Side-chain recognition at a phage connector protein

The target was the phage gp6-like head-tail connector protein from an unclassified Microbacterium.

Target sequence: MITLADLKAYLDIESTKDDPFIGACAATADALLGAYVGDAVVPEVILERAALEVGAELFIRRATRGANAGQIGTLEGPTFRTARDPLTGVYAMLAPFVGPGVA

Starting minibinder sequence: SEEEELLERLLEFAEEVLEILEEVPDEEELEELIEELMREYGVSEVEVWWDKGGEPYVEVYSKDSDGSQWFLSHGPSFEPFFGAAQ

Co-folded model of the target and the binder:
Amino acid sequence: MITLADLKAYLDIESTKDDPFIGACAATADALLGAYVGDAVVPEVILERAALEVGAELFIRRATRGANAGQIGTLEGPTFRTARDPLTGVYAMLAPFVGPGVA
Amino acid sequence: SEEEELLERLLEFAEEVLEILEEVPDEEELEELIEELMREYGVSEVEVWWDKGGEPYVEVYSKDSDGSQWFLSHGPSFEPFFGAAQ
Repeated sequence: MITLADLKAYLDIESTKDDPFIGACAATADALLGAYVGDAVVPEVILERAALEVGAELFIRRATRGANAGQIGTLEGPTFRTARDPLTGVYAMLAPFVGPGVA
Repeated sequence: SEEEELLERLLEFAEEVLEILEEVPDEEELEELIEELMREYGVSEVEVWWDKGGEPYVEVYSKDSDGSQWFLSHGPSFEPFFGAAQ
């Protein structure tokens, strides 16, 4: 539903150095939204916007973490953390279409 | 190749993490178990979340012998994504 190029344009990234990771972010966003939406009918423009938001969230999580490695890192090495669902920012956008919508 | 061996190792690790996330409800116990696995597999960073339906997902980061960072992203709804994270 979105491409590497779409997500790069959304993030305003021109460099190709992160293309494998940005592509994975786009593919993951498509997969997560596909699983959440299921058989529900969602306007394409809403799906594409949601995919851009989720893909961007996934990218920014890694970029922010890497940039502050010294602050995040521990003296012990491995870092385990729990995170909020990357779809958190788009559930409201999708709600009119995914739920039964009885009213 | 080193890339293929890293993929296999990270995939095995991710699958064990997903099992733990599904079976273990206590957050302190989760942290203990996953950190032990990270040391066993040589994994430097793990981030997990649950979606709205309660399904677990994992992102794994590790370095190869050249110091380049690689990631793996896995969950029940999609095939694992693996690649370089420079």

None of these binders was made or assayed, and all structures and effects on binding are computed predictions.

The first design introduced Glu31→Lys into the binder's second helix, and predicted affinity was essentially unchanged. Both side chains lay against the target's Phe80, suggesting that this contact depended on the aliphatic stem they share more than on charge. The starting design remained the reference for comparison.

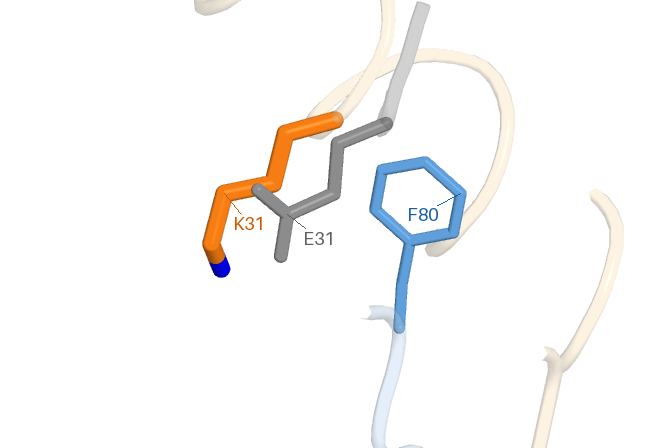
Glu31→Lys beside target Phe80, with the old side chain in gray, the new one in orange and target residues in blue. Dashes in these pictures mark polar contacts in a single prediction; some don't hold up in repeat predictions, and the text doesn't count them.

Phe81→His, in the binder's fourth strand, was computed to be neutral. Phenylalanine had covered Ala24, Ala27 and Thr28 on a target helix, whereas histidine retained only Ala27. The smaller, more polar ring evidently sufficed, but it was not adopted.

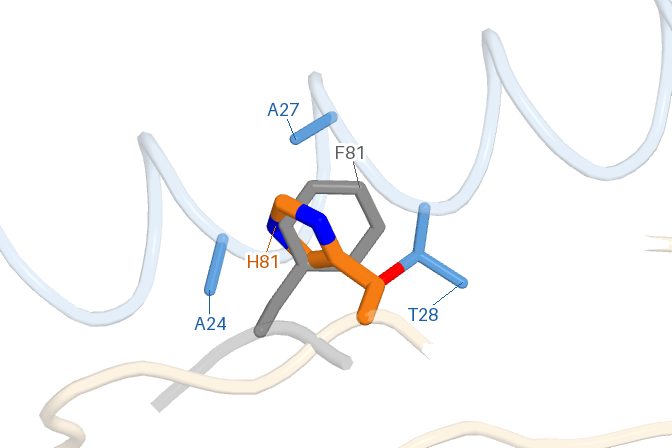
Phe81→His with target Ala24, Ala27 and Thr28.

Asp51→Asn, in the first strand, was level with the reference by the score. Acid and amide alike only grazed the target's Asp85 and Tyr91, so the charge probably mattered little.

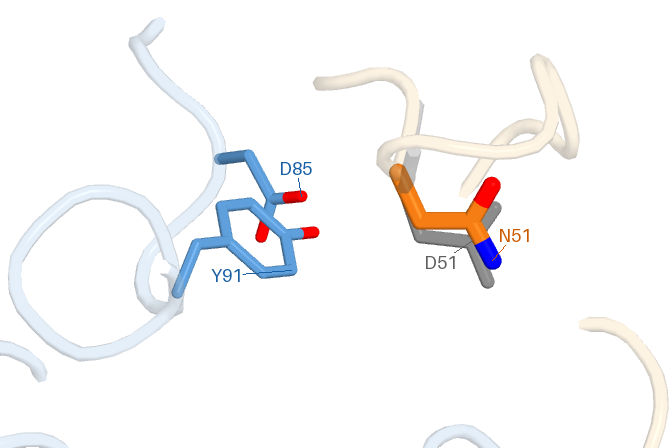
Asp51→Asn with target Asp85 and Tyr91.

With Trp49→Leu, in the same strand, predicted affinity fell sharply. The indole had rested against Asp85 and Pro86 in a target loop, and the leucine variant could not be placed reliably on the target. The broad ring may have been an anchor, although the uncertain structure prevented a closer explanation.

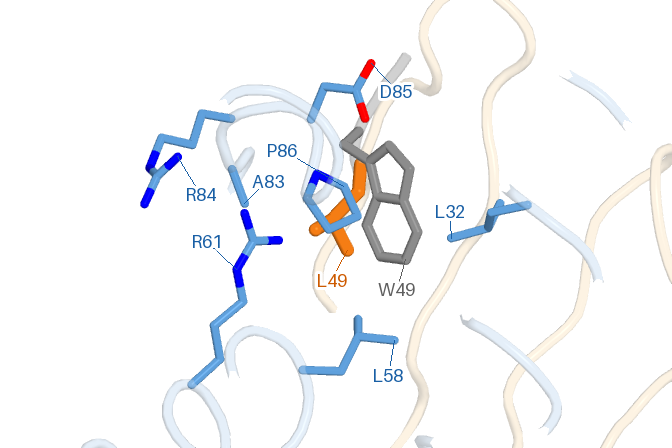
Trp49→Leu, overlaid on the earlier design's pose, with target residues including Leu32, Asp85 and Pro86.

Glu47→Gly, also in the first strand, was computed to be unfavorable. Glutamate had formed a salt bridge with the target's Arg65 and leaned against Arg81 and Ala83, while glycine kept only a faint contact with Arg81. The likely costs were lost surface coverage and a more flexible strand.

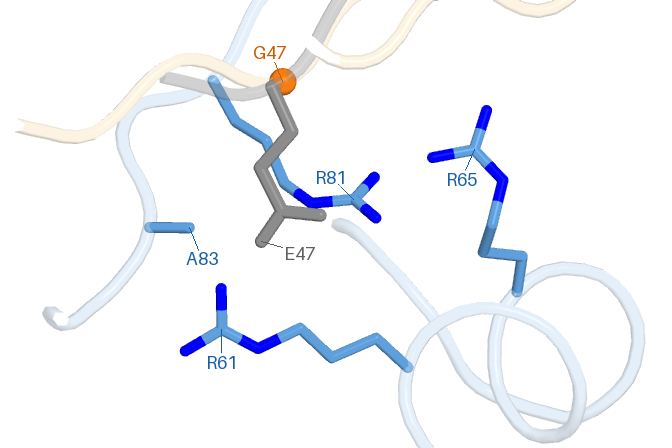
Glu47→Gly with target Arg61, Arg65, Arg81 and Ala83.

Ser73→Phe, in the third strand, was far superior by the score. Serine had scarcely reached the target's Thr28, but the phenyl ring settled against Phe21, Ala24 and Cys25, apparently covering a nonpolar patch of helix that had been underused. The binder's Tyr61 also gained contact with target Phe21, and its Glu59 paired with target Arg65. This design became the reference.

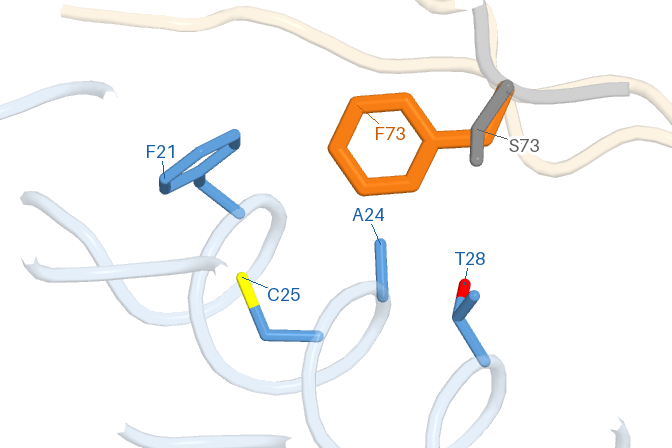
Ser73→Phe with target Phe21, Ala24, Cys25 and Thr28.

Ser77→His, in a binder loop, left predicted affinity about the same and was not kept. Serine had skimmed the target's Ala31, Leu32 and Ala35, and histidine made firmer contact with Ala35. Any benefit may have been offset as the binder's Glu59 and Tyr61 lost their polar links to target Arg65.

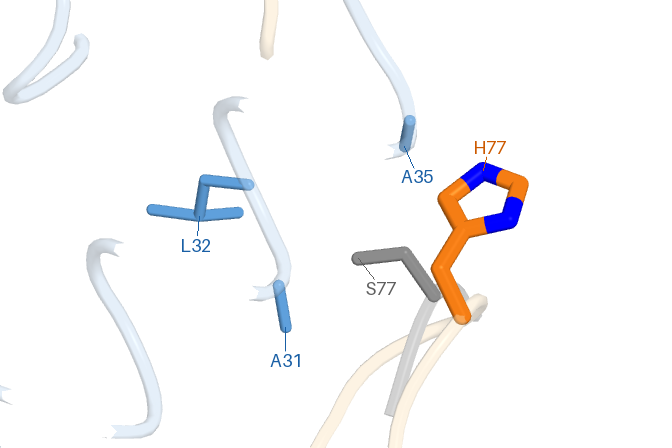
Ser77→His with target Ala31, Leu32 and Ala35.

Predicted affinity rose with Glu35→Leu, in the second helix. Glutamate had only brushed the target's Pro78 and Phe80, whereas leucine nestled against both. These nonpolar rings presumably suited a hydrocarbon better than a carboxylate, which is costly to remove from water. Leu35 joined Phe73 in the reference.

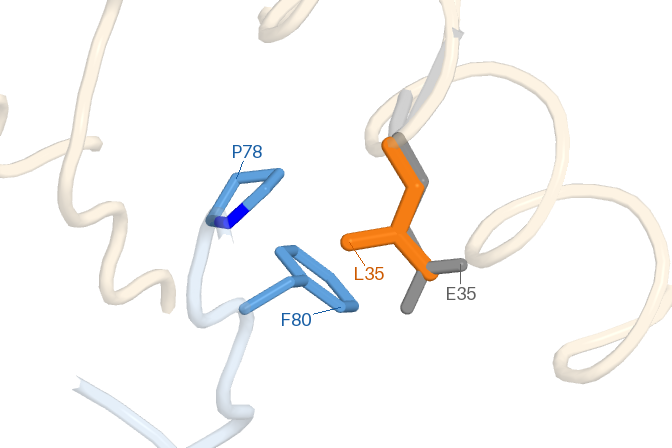
Glu35→Leu with target Pro78 and Phe80.

The design bearing Phe81→Val was far inferior by the score. Phenylalanine now touched the target's Ala27 and Thr28, while valine met Ala24 and Ala27. Losing Thr28 was not a sufficient explanation, since histidine had also lost it without penalty in the starting design. Valine may simply have been too small for the space.

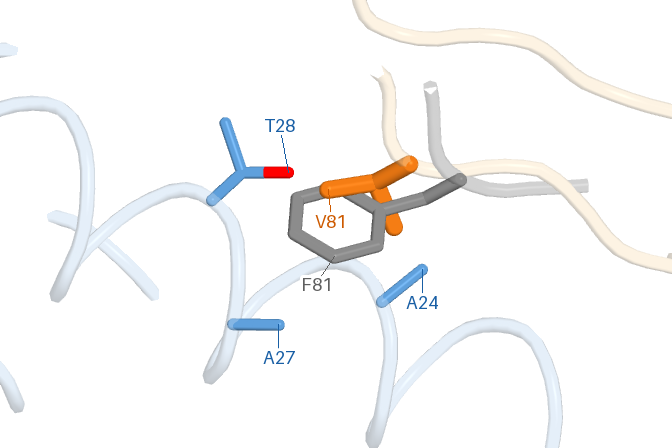
Phe81→Val with target Ala24, Ala27 and Thr28.

Glu47→Ile was computed to be favorable. It gave up the salt bridge to the target's Arg65 and placed a hydrocarbon side chain against Arg61 and Arg81. Nearby, the binder's Glu45 lost its salt bridge to target Arg62 but gained a hydrogen bond to the backbone of target Ala63. Together with the glycine result, this suggested that position 47 needed bulk more than charge: arginines offer long aliphatic stems, and β-branched residues suit strands. The reference now carried Ile47, Leu35 and Phe73.

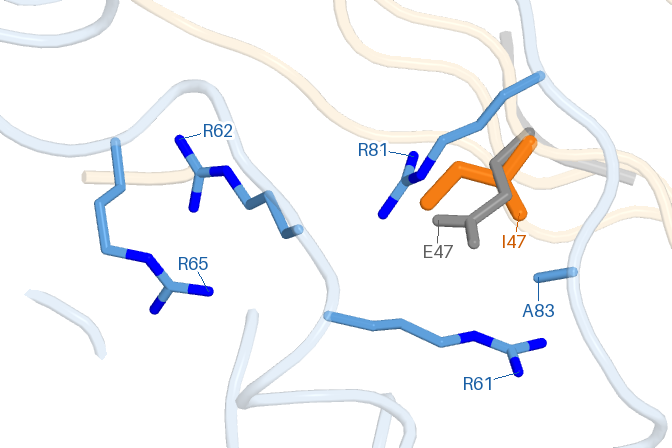
Glu47→Ile with target Arg61, Arg62, Arg65, Arg81 and Ala83.

Phe81→Ile produced no appreciable change in predicted affinity and was set aside. Isoleucine preserved the contacts with the target's Ala27 and Thr28 and added Ala24, although the binder's Gln86 let go of target Asp18. An aromatic ring thus seemed dispensable, provided that the side chain was larger than valine.

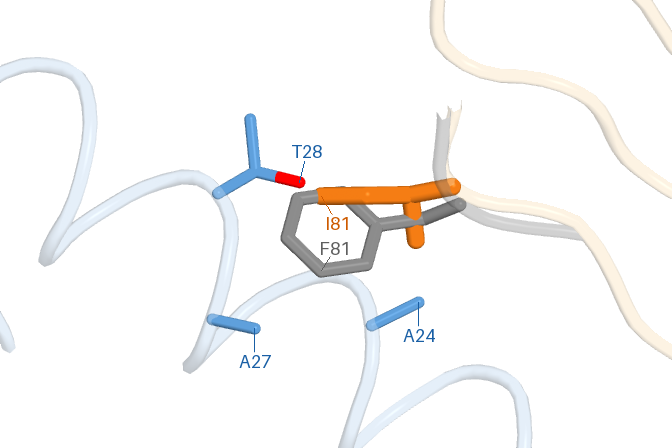
Phe81→Ile with target Ala24, Ala27 and Thr28.

Ala85→Asn, near the binder's C-terminus, was inferior by the score. Alanine had sat loosely by the target's Asp18, Phe21 and Arg62, and asparagine formed hydrogen bonds to Asp18 and the backbone of Phe21. However, the binder's Glu45 lost its hold on target Arg62 and a hydrogen bond to Thr64, and its Gln86 parted from target Lys17. The new bonds apparently did not repay these losses.

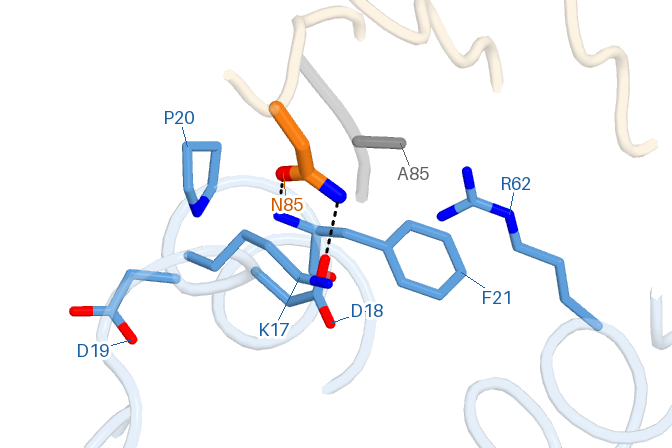
Ala85→Asn with target residues including Lys17, Asp18, Phe21 and Arg62.

Predicted affinity fell with Glu31→Gly. Contact with the target's Phe80 nearly vanished at this position and was lost at the binder's neighboring Leu30, while binder Glu45 also shed interactions. Since lysine had been tolerated, the likely causes were the missing aliphatic stem and glycine's tendency to destabilize helices.

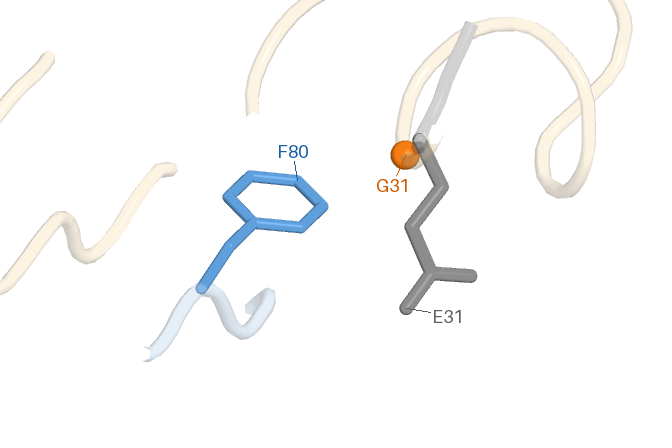
Glu31→Gly with target Phe80.

Tyr61→Phe, in the second strand, was computed to be unfavorable. Both rings lay against the target's Phe21 and Arg62, so the local contacts did not explain the difference. Removal of the hydroxyl did coincide with the binder's Gln86 losing its contact and hydrogen bond with target Asp18, but isoleucine at position 81 had caused the same loss without penalty.

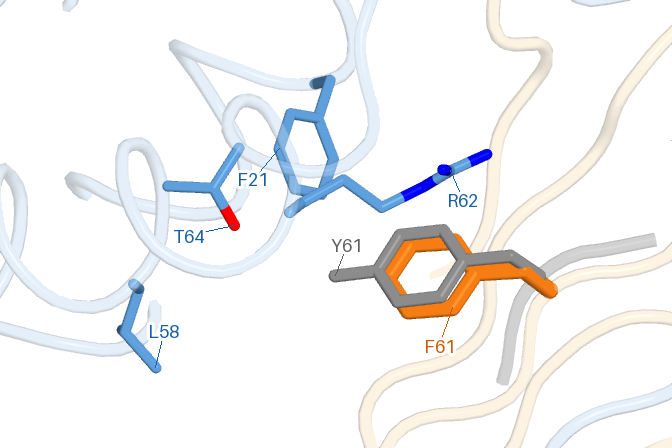
Tyr61→Phe with target Phe21, Leu58, Arg62 and Thr64.

Ser44→Asn, in the first strand, was indistinguishable from the reference by the score. Both residues paired with the target's Thr79 through a hydrogen bond between main chains, an interaction that depends little on the side chain.

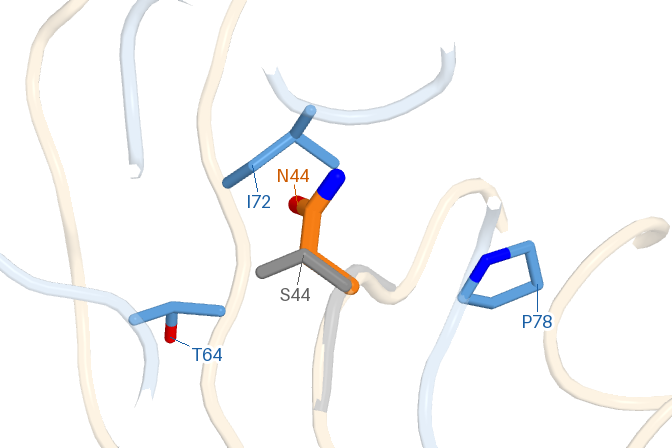
Ser44→Asn with target Thr64, Ile72 and Pro78.

For Phe81→Tyr, the computed effect was neutral. Tyrosine maintained contact with the target's Ala27 and Thr28 and also reached Ala24, in keeping with a site that accepted various sufficiently large side chains. The reference retained phenylalanine.

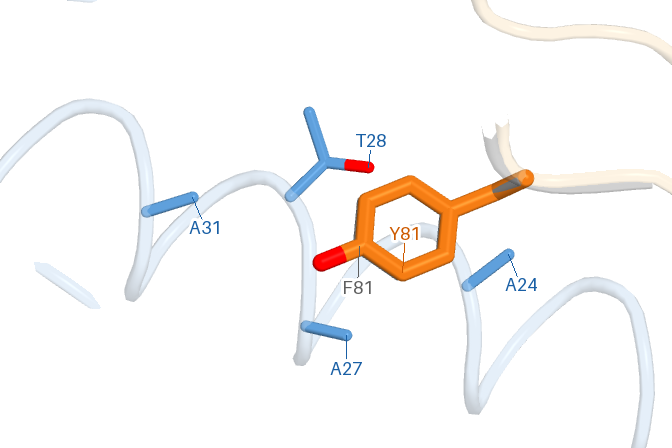
Phe81→Tyr with target Ala24, Ala27, Thr28 and Ala31.

Gly83→Ala, in the fourth strand, was computed to be strongly unfavorable. Glycine had made no persistent contact, and the added methyl only grazed the target's Ala24. Elsewhere, the binder's Leu35 and Ala85 gained contacts with target Thr79 and Pro20, respectively, while its Glu45 lost contact with target Arg62 and its hydrogen bonds to Thr64. Even a methyl may have shifted the binder's seating, or the strand may have needed glycine's conformational freedom.

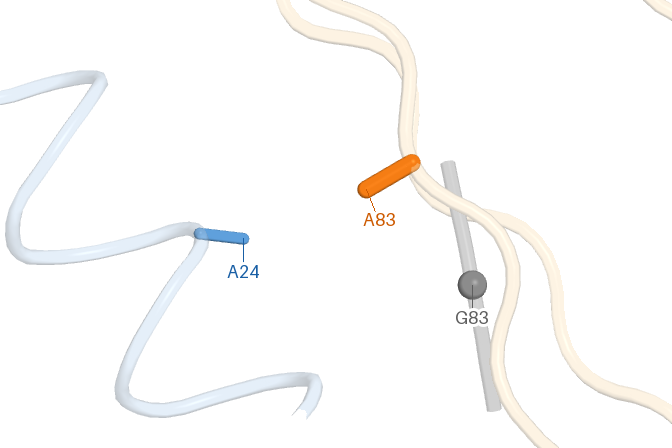
Gly83→Ala with target Ala24.

Predicted affinity fell steeply with Lys52→Pro, in the loop after the first strand. Proline preserved the contact with the target's Tyr91, but the binder's Glu45 left target Arg62 and Ala63 for a salt bridge with Arg65. Because proline restricts the backbone and lacks an amide hydrogen, a distorted loop was a plausible cause.

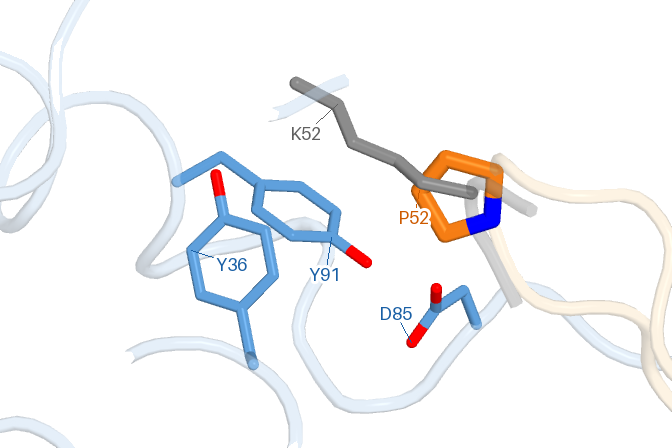
Lys52→Pro with target Tyr36, Asp85 and Tyr91.

Glu59→Ser, in the second strand, was computed to be neutral and was not retained. The salt bridge to the target's Arg61 disappeared, and serine found no lasting partner. The binder's Trp49 and Phe78 lost contact with target Leu32, while Trp49 gained Leu58. The ion pair seemed to contribute little overall, as is common for charges exposed to water.

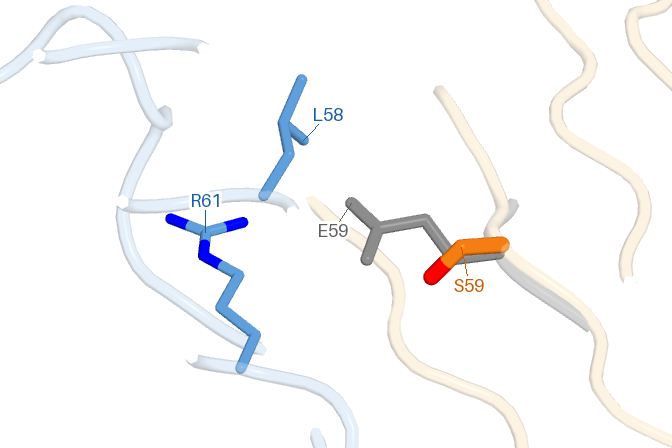
Glu59→Ser with target Leu58 and Arg61.

The best design combined Ser73→Phe, Glu35→Leu and Glu47→Ile. It was far superior to the starting design by the score, and its interface was predicted with confidence.

Final sequence: SEEEELLERLLEFAEEVLEILEEVPDEEELEELILELMREYGVSEVIVWWDKGGEPYVEVYSKDSDGSQWFLFHGPSFEPFFGAAQ

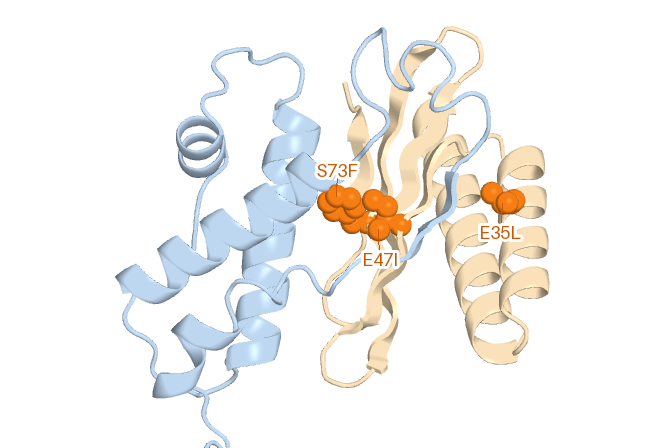
The final complex, with the target in pale blue, the binder in pale orange and the side chains that differ from the start as orange spheres.

The predictions favored a binder that combined strand pairing with nonpolar coverage. Binder Ser44, Val46 and Val48 formed backbone hydrogen bonds along target Thr79, Arg81 and Ala83. The binder's second helix covered target Pro78 and Phe80, with leucine preferred at position 35 and a long side chain of either charge accepted at 31. Against the target helix running from Pro20 to Leu32, binder Phe71, Phe73 and Phe78 supplied aromatic surface, with the largest predicted gain coming from position 73, while 81 accepted phenylalanine, tyrosine, histidine or isoleucine. Tryptophan was favored at binder position 49, beside target Pro86, as were tyrosine at 61 and isoleucine at 47, where bulk against the target's arginines was preferred to a salt bridge.

The predictions argued against shrinking binder positions 31 or 47 to glycine, 49 to leucine or 81 to valine, and against removing the hydroxyl of Tyr61. They also disfavored proline at 52 and enlargement of Gly83 or Ala85, positions where the direct contacts had given little warning of the cost.